Interviewer: How does a nanobody grip a surface where acidic side chains crowd around aromatic and aliphatic ones? That is the problem posed by this site on a DUF6894 domain-containing protein from the Rhizobium/Agrobacterium group.

The target sequence is MSSFQFRFWDRDGAVATDEIYEFRDLFAAVDEAKLVLAEMVLDGIPAKSGDVMAVEVVNADGVIAAKVGLTLSVDYPSA

The starting nanobody is QVQLQESGGGLVQAGGSLRLSCAASGNVSGIRGMGWYRQAPGKEREFVAAIAGRVITEYADSVKGRFTISRDNAKNTVYLQMNSLKPEDTAVYYCASIFGGYWGQGTQVTVSS

Structure prediction before any mutation:
Amino acid sequence: MSSFQFRFWDRDGAVATDEIYEFRDLFAAVDEAKLVLAEMVLDGIPAKSGDVMAVEVVNADGVIAAKVGLTLSVDYPSA
Amino acid sequence: QVQLQESGGGLVQAGGSLRLSCAASGNVSGIRGMGWYRQAPGKEREFVAAIAGRVITEYADSVKGRFTISRDNAKNTVYLQMNSLKPEDTAVYYCASIFGGYWGQGTQVTVSS
């Protein structure tokens, strides 16, 4: 079991978890981050092209071990 | 469109317990991150608790160990179990989608000494 924290952010700011969560490995923690990101999308798509939405997986040493993210892009090709 | 409705507030003596519920209705599909916030008269709204993903639960320091957030996805309902209540917990409690723009109308919790 390994310890991780999560940091959620979009263009309005970032929120880090205070709690430490135990997972079998980094891949299991990344799977949780993917699920959180899906919930963030359901609550609102980034409003404009270039907006970023991400969940960072932080290990016990305080290092970002993975970043799971989305960037919204809108392309109007014949304008 | 999603509507959030809180219930379970009321008057309770210090040391007592209350359980708040937040039911989501309308065009509701999929899993949602949900949270509780509170606002006392003359103060800014503050974070209380949040639930997201499969295992993530977060609490403000002032309520850790006393409050528990939980979720019933089959009922589209989030709960806040509040134990060992203190007069400083007196506030209007709001549920909200923690990543989106949906808010409930609020429910009053009053803790008498």
């Amino acid at each position: 079991m390994s310890s991780f924290q999560f940091r959620f952010w979009d263009r309005d700011g970032a929120v880090a978890t205070d709690e430490i969560y135990e997972f079998r490995d980094l891949f299991a923690a990344v799977d949780e981050a993917k699920l959180v990101l899906a919930e963030m999308v359901l609550d609102g798509i980034p409003a404009k092209s270039g907006d970023v939405m991400a969940v960072e997986v932080v290990n016990a040493d305080g290092v970002i071990a993975a970043k799971v993210g989305l960037t919204l892009s809108v392309d109007y090709p014949s304008a | 469109q999603v509507q959030l409705q809180e219930s379970g507030g009321g008057l309770v003596q210090a040391g007592g317990s209350l359980r708040l519920s937040c039911a989501a209705s309308g065009n509701v599909s999929g899993i949602r991150g949900m949270g509780w916030y509170r606002q006392a008269p003359g103060k800014e709204r503050e974070f209380v608790a949040a639930i997201a993903g499969r295992v993530i639960t977060e609490y403000a320091d002032s309520v850790k160990g006393r409050f528990t957030i939980s979720r019933d996805n089959a009922k589209n309902t989030v709960y806040l179990q509040m134990n060992s209540l203190k007069p400083e917990d007196t506030a209007v409690y709001y549920c909200a989608s923690i990543f989106g723009g949906y808010w409930g109308q609020g429910t009053q919790v009053t803790v008498s000494s």

Designer: It has to cover the nonpolar groups while accommodating carboxylates, which are costly to bury without partners. Every structure and change in binding here is computed, and none is confirmed by measurement. Numbering runs sequentially along each chain, without an antibody scheme.

Interviewer: Take the nanobody's F99→L, in CDR3. The phenylalanine rests on the target's helical V36, E39, M40 and D43, with a backbone hydrogen bond to D43.

Designer: This is predicted to improve binding, and the mutant becomes the current lead. Leucine lies instead against the target's strand residues F8, D10 and V15, while the nanobody's Y102 picks up D43. The smaller side chain probably lets CDR3 reach both sheet and helix.

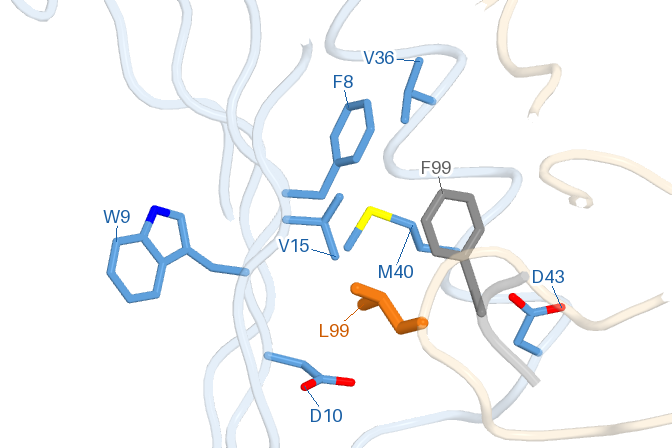
F99→L near target F8, V15 and M40, with the old side chain gray, the new one orange and target residues blue. Throughout, dashed lines are the polar contacts of just the one model drawn; a bond that most other predictions lack is treated as absent in the text.

Interviewer: What about E58→Y in CDR2? The glutamate touches the target's T17 and E19 and hydrogen-bonds to Y21 and the backbone of D18 and E19, despite D18's nearby negative charge.

Designer: Binding is predicted to be severely impaired, and no reliable pose emerges. A bulky ring probably cannot reproduce the carboxylate's hydrogen bonds to that loop.

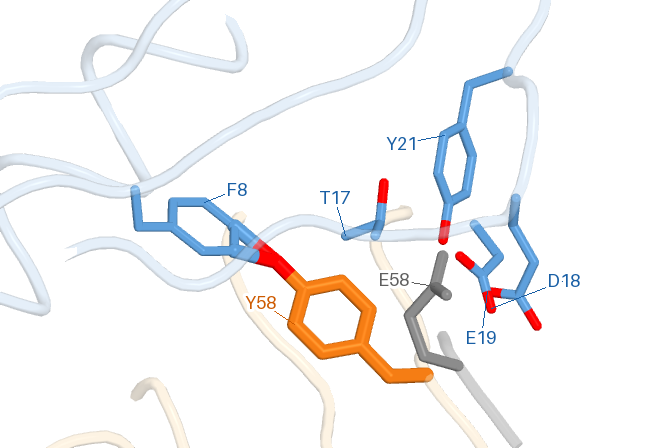
E58→Y beside target T17, D18, E19 and Y21.

Interviewer: And E58→Q, which keeps the shape of the group bonded to that loop but drops its charge?

Designer: It too is predicted to impair binding greatly. Glutamine retains only the T17 contact, and the nanobody's K64 loses its salt bridge to target E19. Accepting hydrogen bonds with a carboxylate seems to matter more than avoiding repulsion.

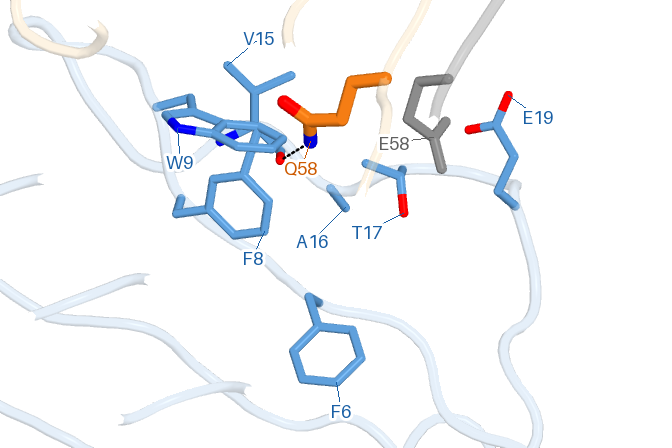
E58→Q with target V15, T17 and E19.

Interviewer: In CDR1, I31→G removes a side chain that has no consistent target contact in the current lead.

Designer: The prediction is a large impairment of binding, with no dependable placement of the nanobody. The contacts don't explain it.

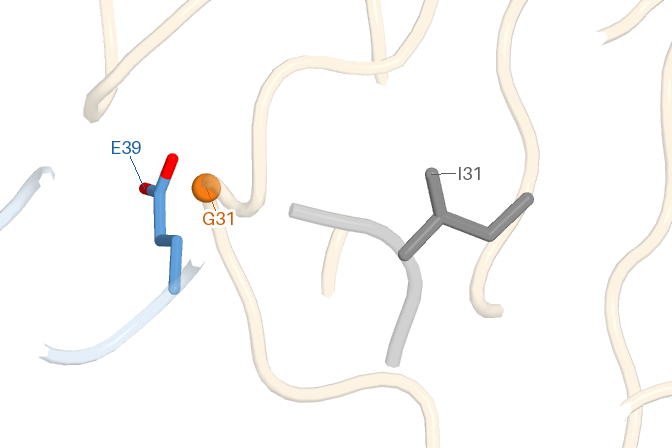
I31→G near target E39, overlaid on the earlier pose.

Interviewer: How does R54→D fare? This CDR2 arginine hydrogen-bonds through its backbone to the target's E32.

Designer: It is predicted to impair binding sharply. Aspartate keeps that bond and touches target L35, but puts a negative charge beside E32, a likely source of repulsion. The nanobody's L99 also slips back toward the helix.

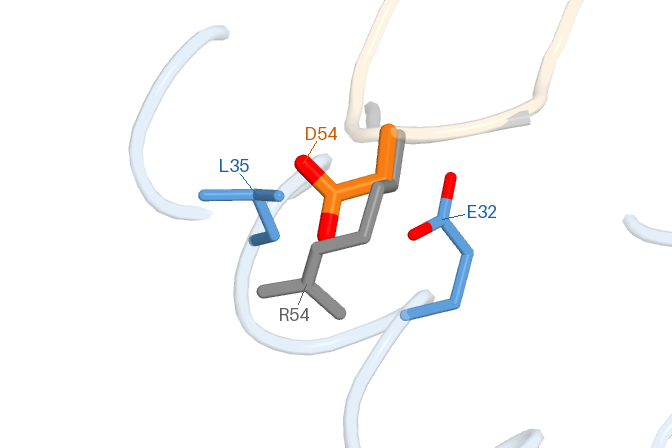
R54→D beside target E32 and L35.

Interviewer: Suppose R54→Y comes with I56→R. Besides the arginine's backbone bond to E32, this involves an isoleucine nestled against the target's F6, F8 and Y21.

Designer: The pair is predicted to impair binding heavily, and the complex cannot be modelled with confidence. Putting a charge into an aromatic patch is a plausible cause, though the two mutations can't be separated.

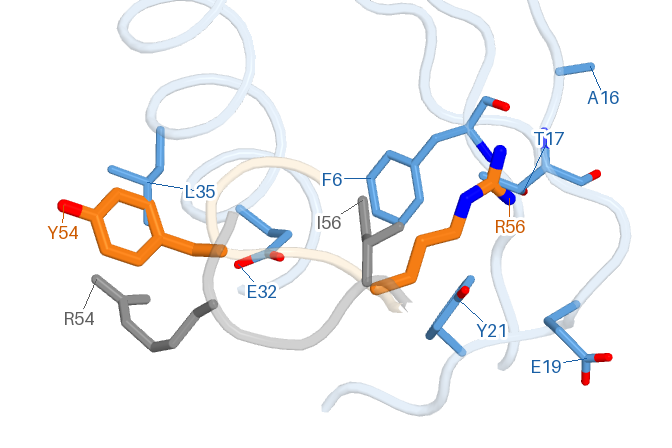
I56→R and R54→Y near target F6, Y21 and E32, overlaid on the earlier pose.

Interviewer: Back in CDR3, what does L99→D do where leucine meets the target's F8, D10 and V15?

Designer: A steep impairment of binding is predicted, without a trustworthy pose. Aspartate would give up nonpolar packing and bring a carboxylate up to D10.

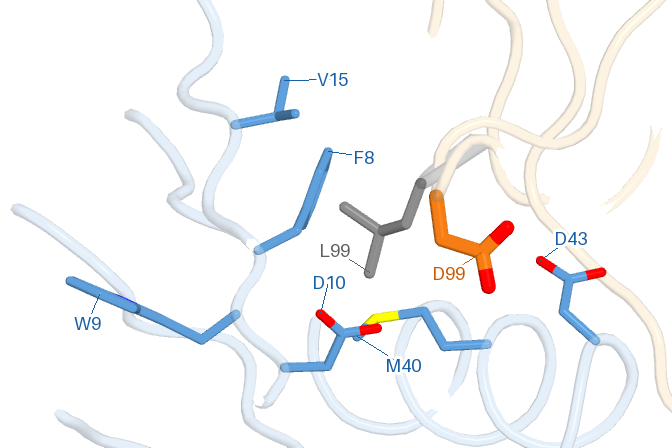
L99→D near target F8, D10 and V15, overlaid on the earlier pose.

Interviewer: Consider G33→D with V55→S. The CDR1 glycine's backbone bonds to target E39. The CDR2 valine touches F23 and E32 and makes a backbone bond to E32.

Designer: Together they are predicted to impair binding greatly, leaving the pose uncertain. Aspartate may repel E39, and serine may cover F23 poorly. Either could be responsible.

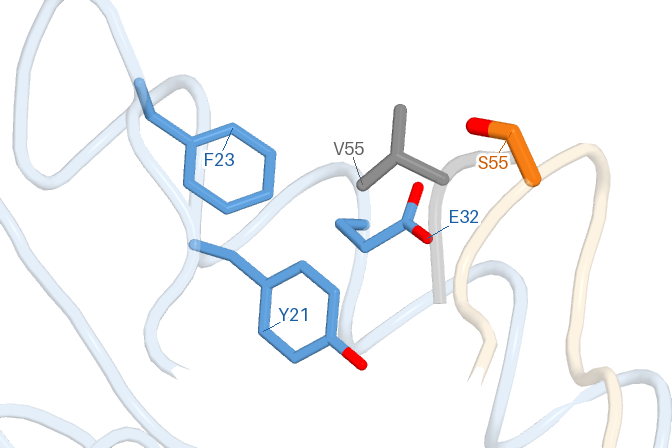
V55→S near target Y21, F23 and E32, overlaid on the earlier pose.

Interviewer: And G33→S with G53→P? Both nanobody glycines make backbone hydrogen bonds to the target's E39.

Designer: Again binding is predicted to be severely impaired, and no convincing arrangement appears. Proline has no backbone NH to donate, and either side chain might crowd the helix.

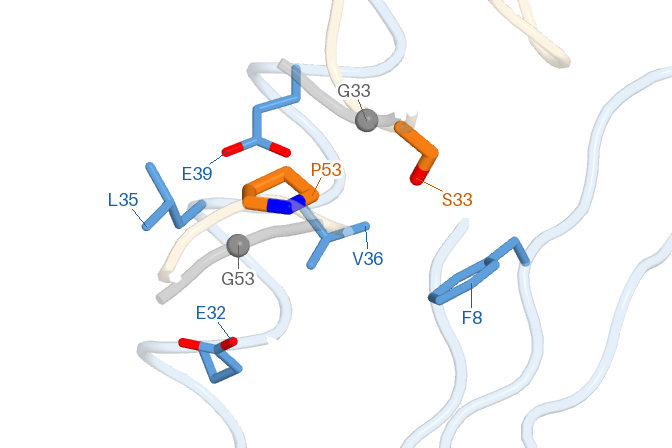
G53→P and G33→S near target L35, V36 and E39, overlaid on the earlier pose.

Interviewer: What happens with I56→Y and I98→V? The first isoleucine sits on the target's F6, F8 and Y21, and the second, in CDR3, also touches F8.

Designer: That mutant is predicted to impair binding by a wide margin. The nanobody shifts, with tyrosine against the target's F8, V36, M40 and I45 and valine just grazing D43. Backbone bonds from G33 to target E39 and from T57 to target Y21 disappear. The ring may be too large for the original fit, although valine could contribute.

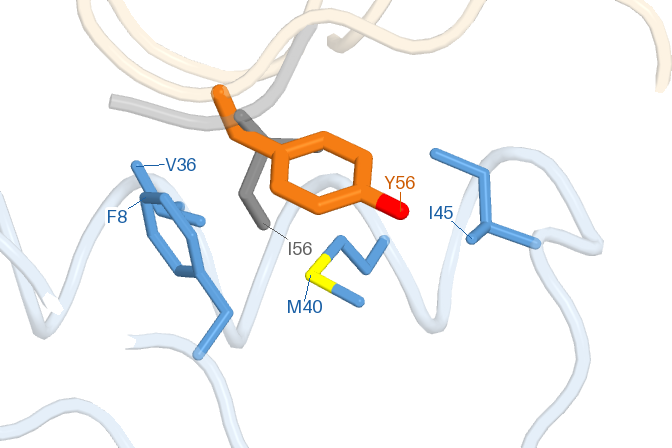
I56→Y with target F8, V36, M40 and I45, the old binder overlaid on the new pose.

Interviewer: Now G53→M with E58→H, changing the glycine bonded to target E39 and the glutamate bonded to D18, E19 and Y21.

Designer: The models predict greatly impaired binding and settle on no credible pose. Methionine may lack room by the helix, and histidine lacks the carboxylate, but their shares are unknown.

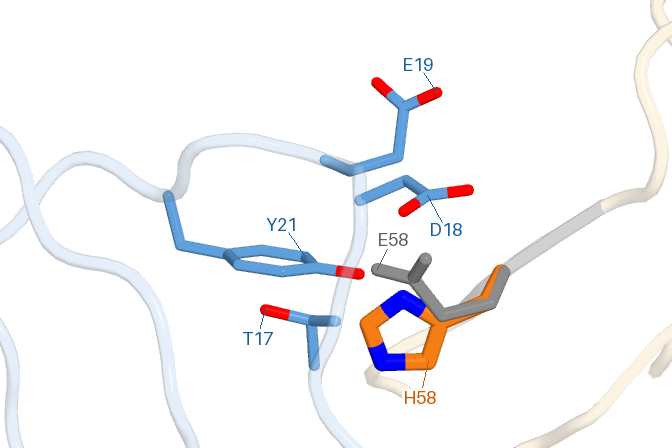
E58→H near target D18, E19 and Y21, overlaid on the earlier pose.

Interviewer: E58→D shortens that same loop-binding side chain. It comes with S97→N, at a CDR3 serine touching the target's D43.

Designer: This is predicted to impair binding, though less drastically than the preceding position 58 mutants. Aspartate preserves the hydrogen bonds to D18, E19 and Y21, and asparagine adds one to D43. The shorter acid now sits near E19's charge as well as D18's, which may be the cost, but asparagine's role isn't isolated.

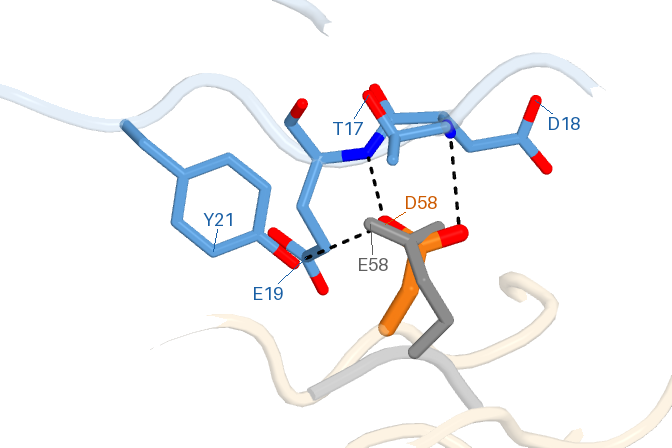
E58→D with target T17, D18, E19 and Y21.

Interviewer: What about I31→G together with T57→I? The isoleucine has no stable target contact, and the CDR2 threonine's backbone bonds to target Y21.

Designer: The combination is predicted to improve binding, so both mutations enter the current lead. G31 brushes the target's E39 and L42, I57 keeps the Y21 bond, and L99 gains contact with target A14. These small changes hardly explain the result. Since I31→G alone fares so badly, T57→I appears to offset it or change its effect, but T57→I is never seen by itself.

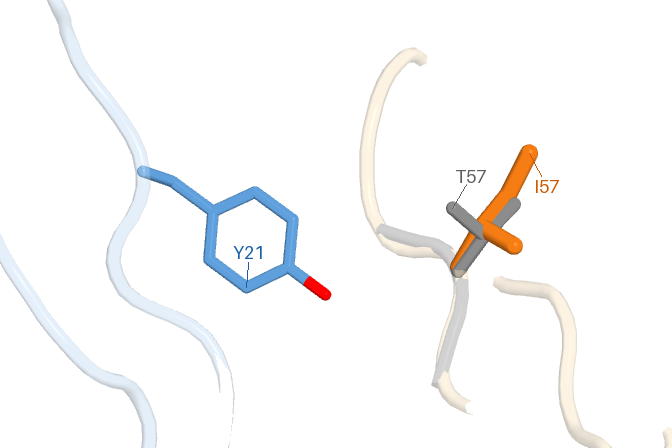
T57→I beside target Y21.

Interviewer: In CDR1, R32→M replaces an arginine that salt-bridges the target's D43, leans on L42 and hydrogen-bonds to L42's backbone.

Designer: Impaired binding is the prediction. Methionine keeps the L42 packing but loses the polar interactions, and L99 moves off the target's F8, W9 and A14. The nanobody's S97 bonds to D43, apparently without making up for the positive charge.

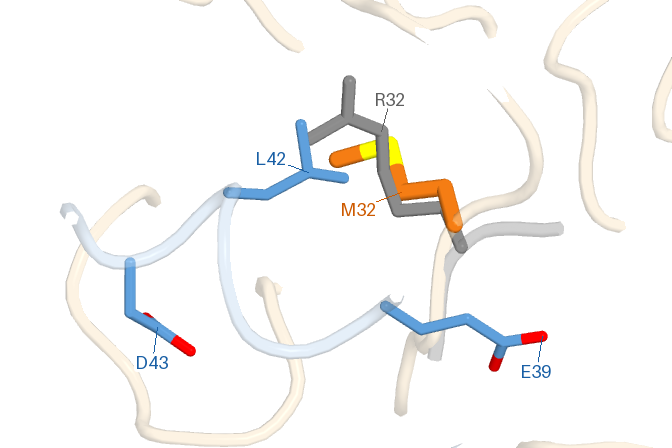
R32→M near target E39, L42 and D43.

Interviewer: And G101→K, at a CDR3 glycine with no persistent target contact?

Designer: It is predicted to improve binding and joins the current lead. Lysine forms salt bridges with the target's D10 and D12, probably helping by pairing with additional acids while the existing contacts stay in place.

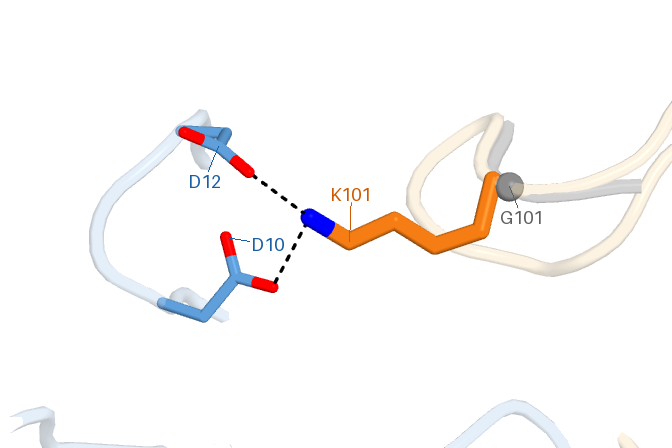
G101→K with target D10 and D12.

Interviewer: How does E58→Q behave in this background? The glutamate still bonds to the target's Y21 and the D18 and E19 backbone.

Designer: Here too it is predicted to impair binding greatly. Glutamine stays against the loop and bonds to D18's backbone, but loses the bonds to E19 and Y21. An amide seems unable to accept the full set.

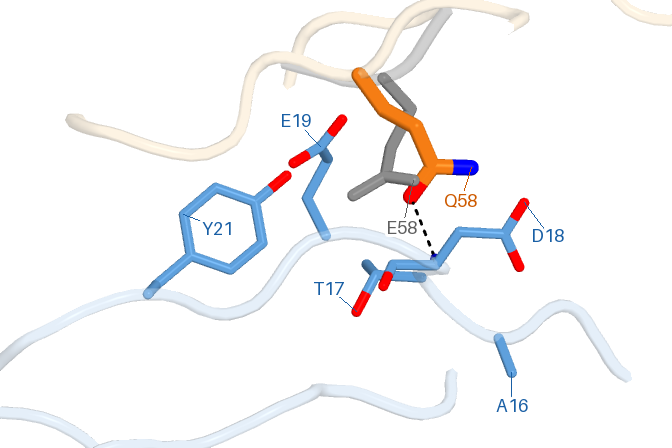
E58→Q with target T17, D18, E19 and Y21.

Interviewer: And E58→I, putting a nonpolar side chain in place of those same hydrogen bonds?

Designer: A large impairment of binding is predicted. Isoleucine touches only T17, and the nanobody's D61 ends up near the like charge of target D18. Nonpolar contact apparently cannot replace the bonding network.

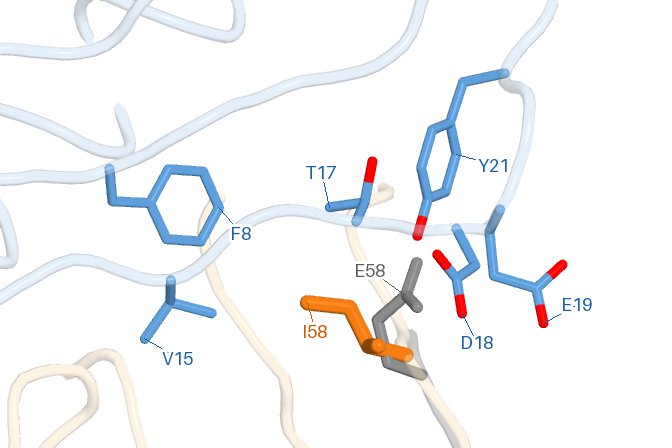
E58→I near target T17, E19 and Y21.

Interviewer: Which design comes out best overall?

Designer: The one carrying I31→G, T57→I, F99→L and G101→K. It has a confidently modelled interface and is predicted to bind far better than the start.

Its sequence is QVQLQESGGGLVQAGGSLRLSCAASGNVSGGRGMGWYRQAPGKEREFVAAIAGRVIIEYADSVKGRFTISRDNAKNTVYLQMNSLKPEDTAVYYCASILGKYWGQGTQVTVSS

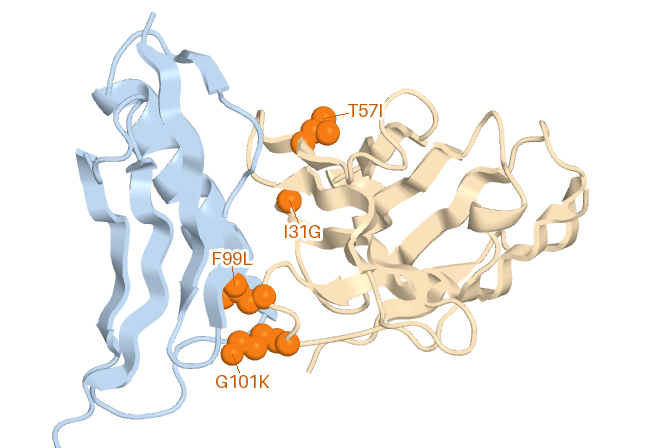
The final complex, with the target pale blue, the nanobody pale orange and side chains differing from the start as orange spheres.

Interviewer: So what does this target want from a binder?

Designer: The predictions favor positive charges facing its acids: the nanobody's R32 with target D43, R54 with E32, and K101 with D10 and D12, supported by framework K64 with E19 and R71 with E39. Position 58 is the exception, favoring glutamate, whose carboxylate hydrogen-bonds to the target's loop backbone and Y21.

They also favor moderately sized aliphatic side chains on the target's strands: L99 on F8 and V15, and V55, I56 and I98 on the aromatic residues. Glycines 33 and 53 bring the backbone up to target E39. Support for positions 33, 53, 55, 56 and 98 comes only from paired mutations, and G31 is favored only alongside I57.

The predictions argue against acids at 54 or 99, losing the charge at 32, bulk at the glycines facing E39, large or charged groups at 56, and above all removing the carboxylate at 58.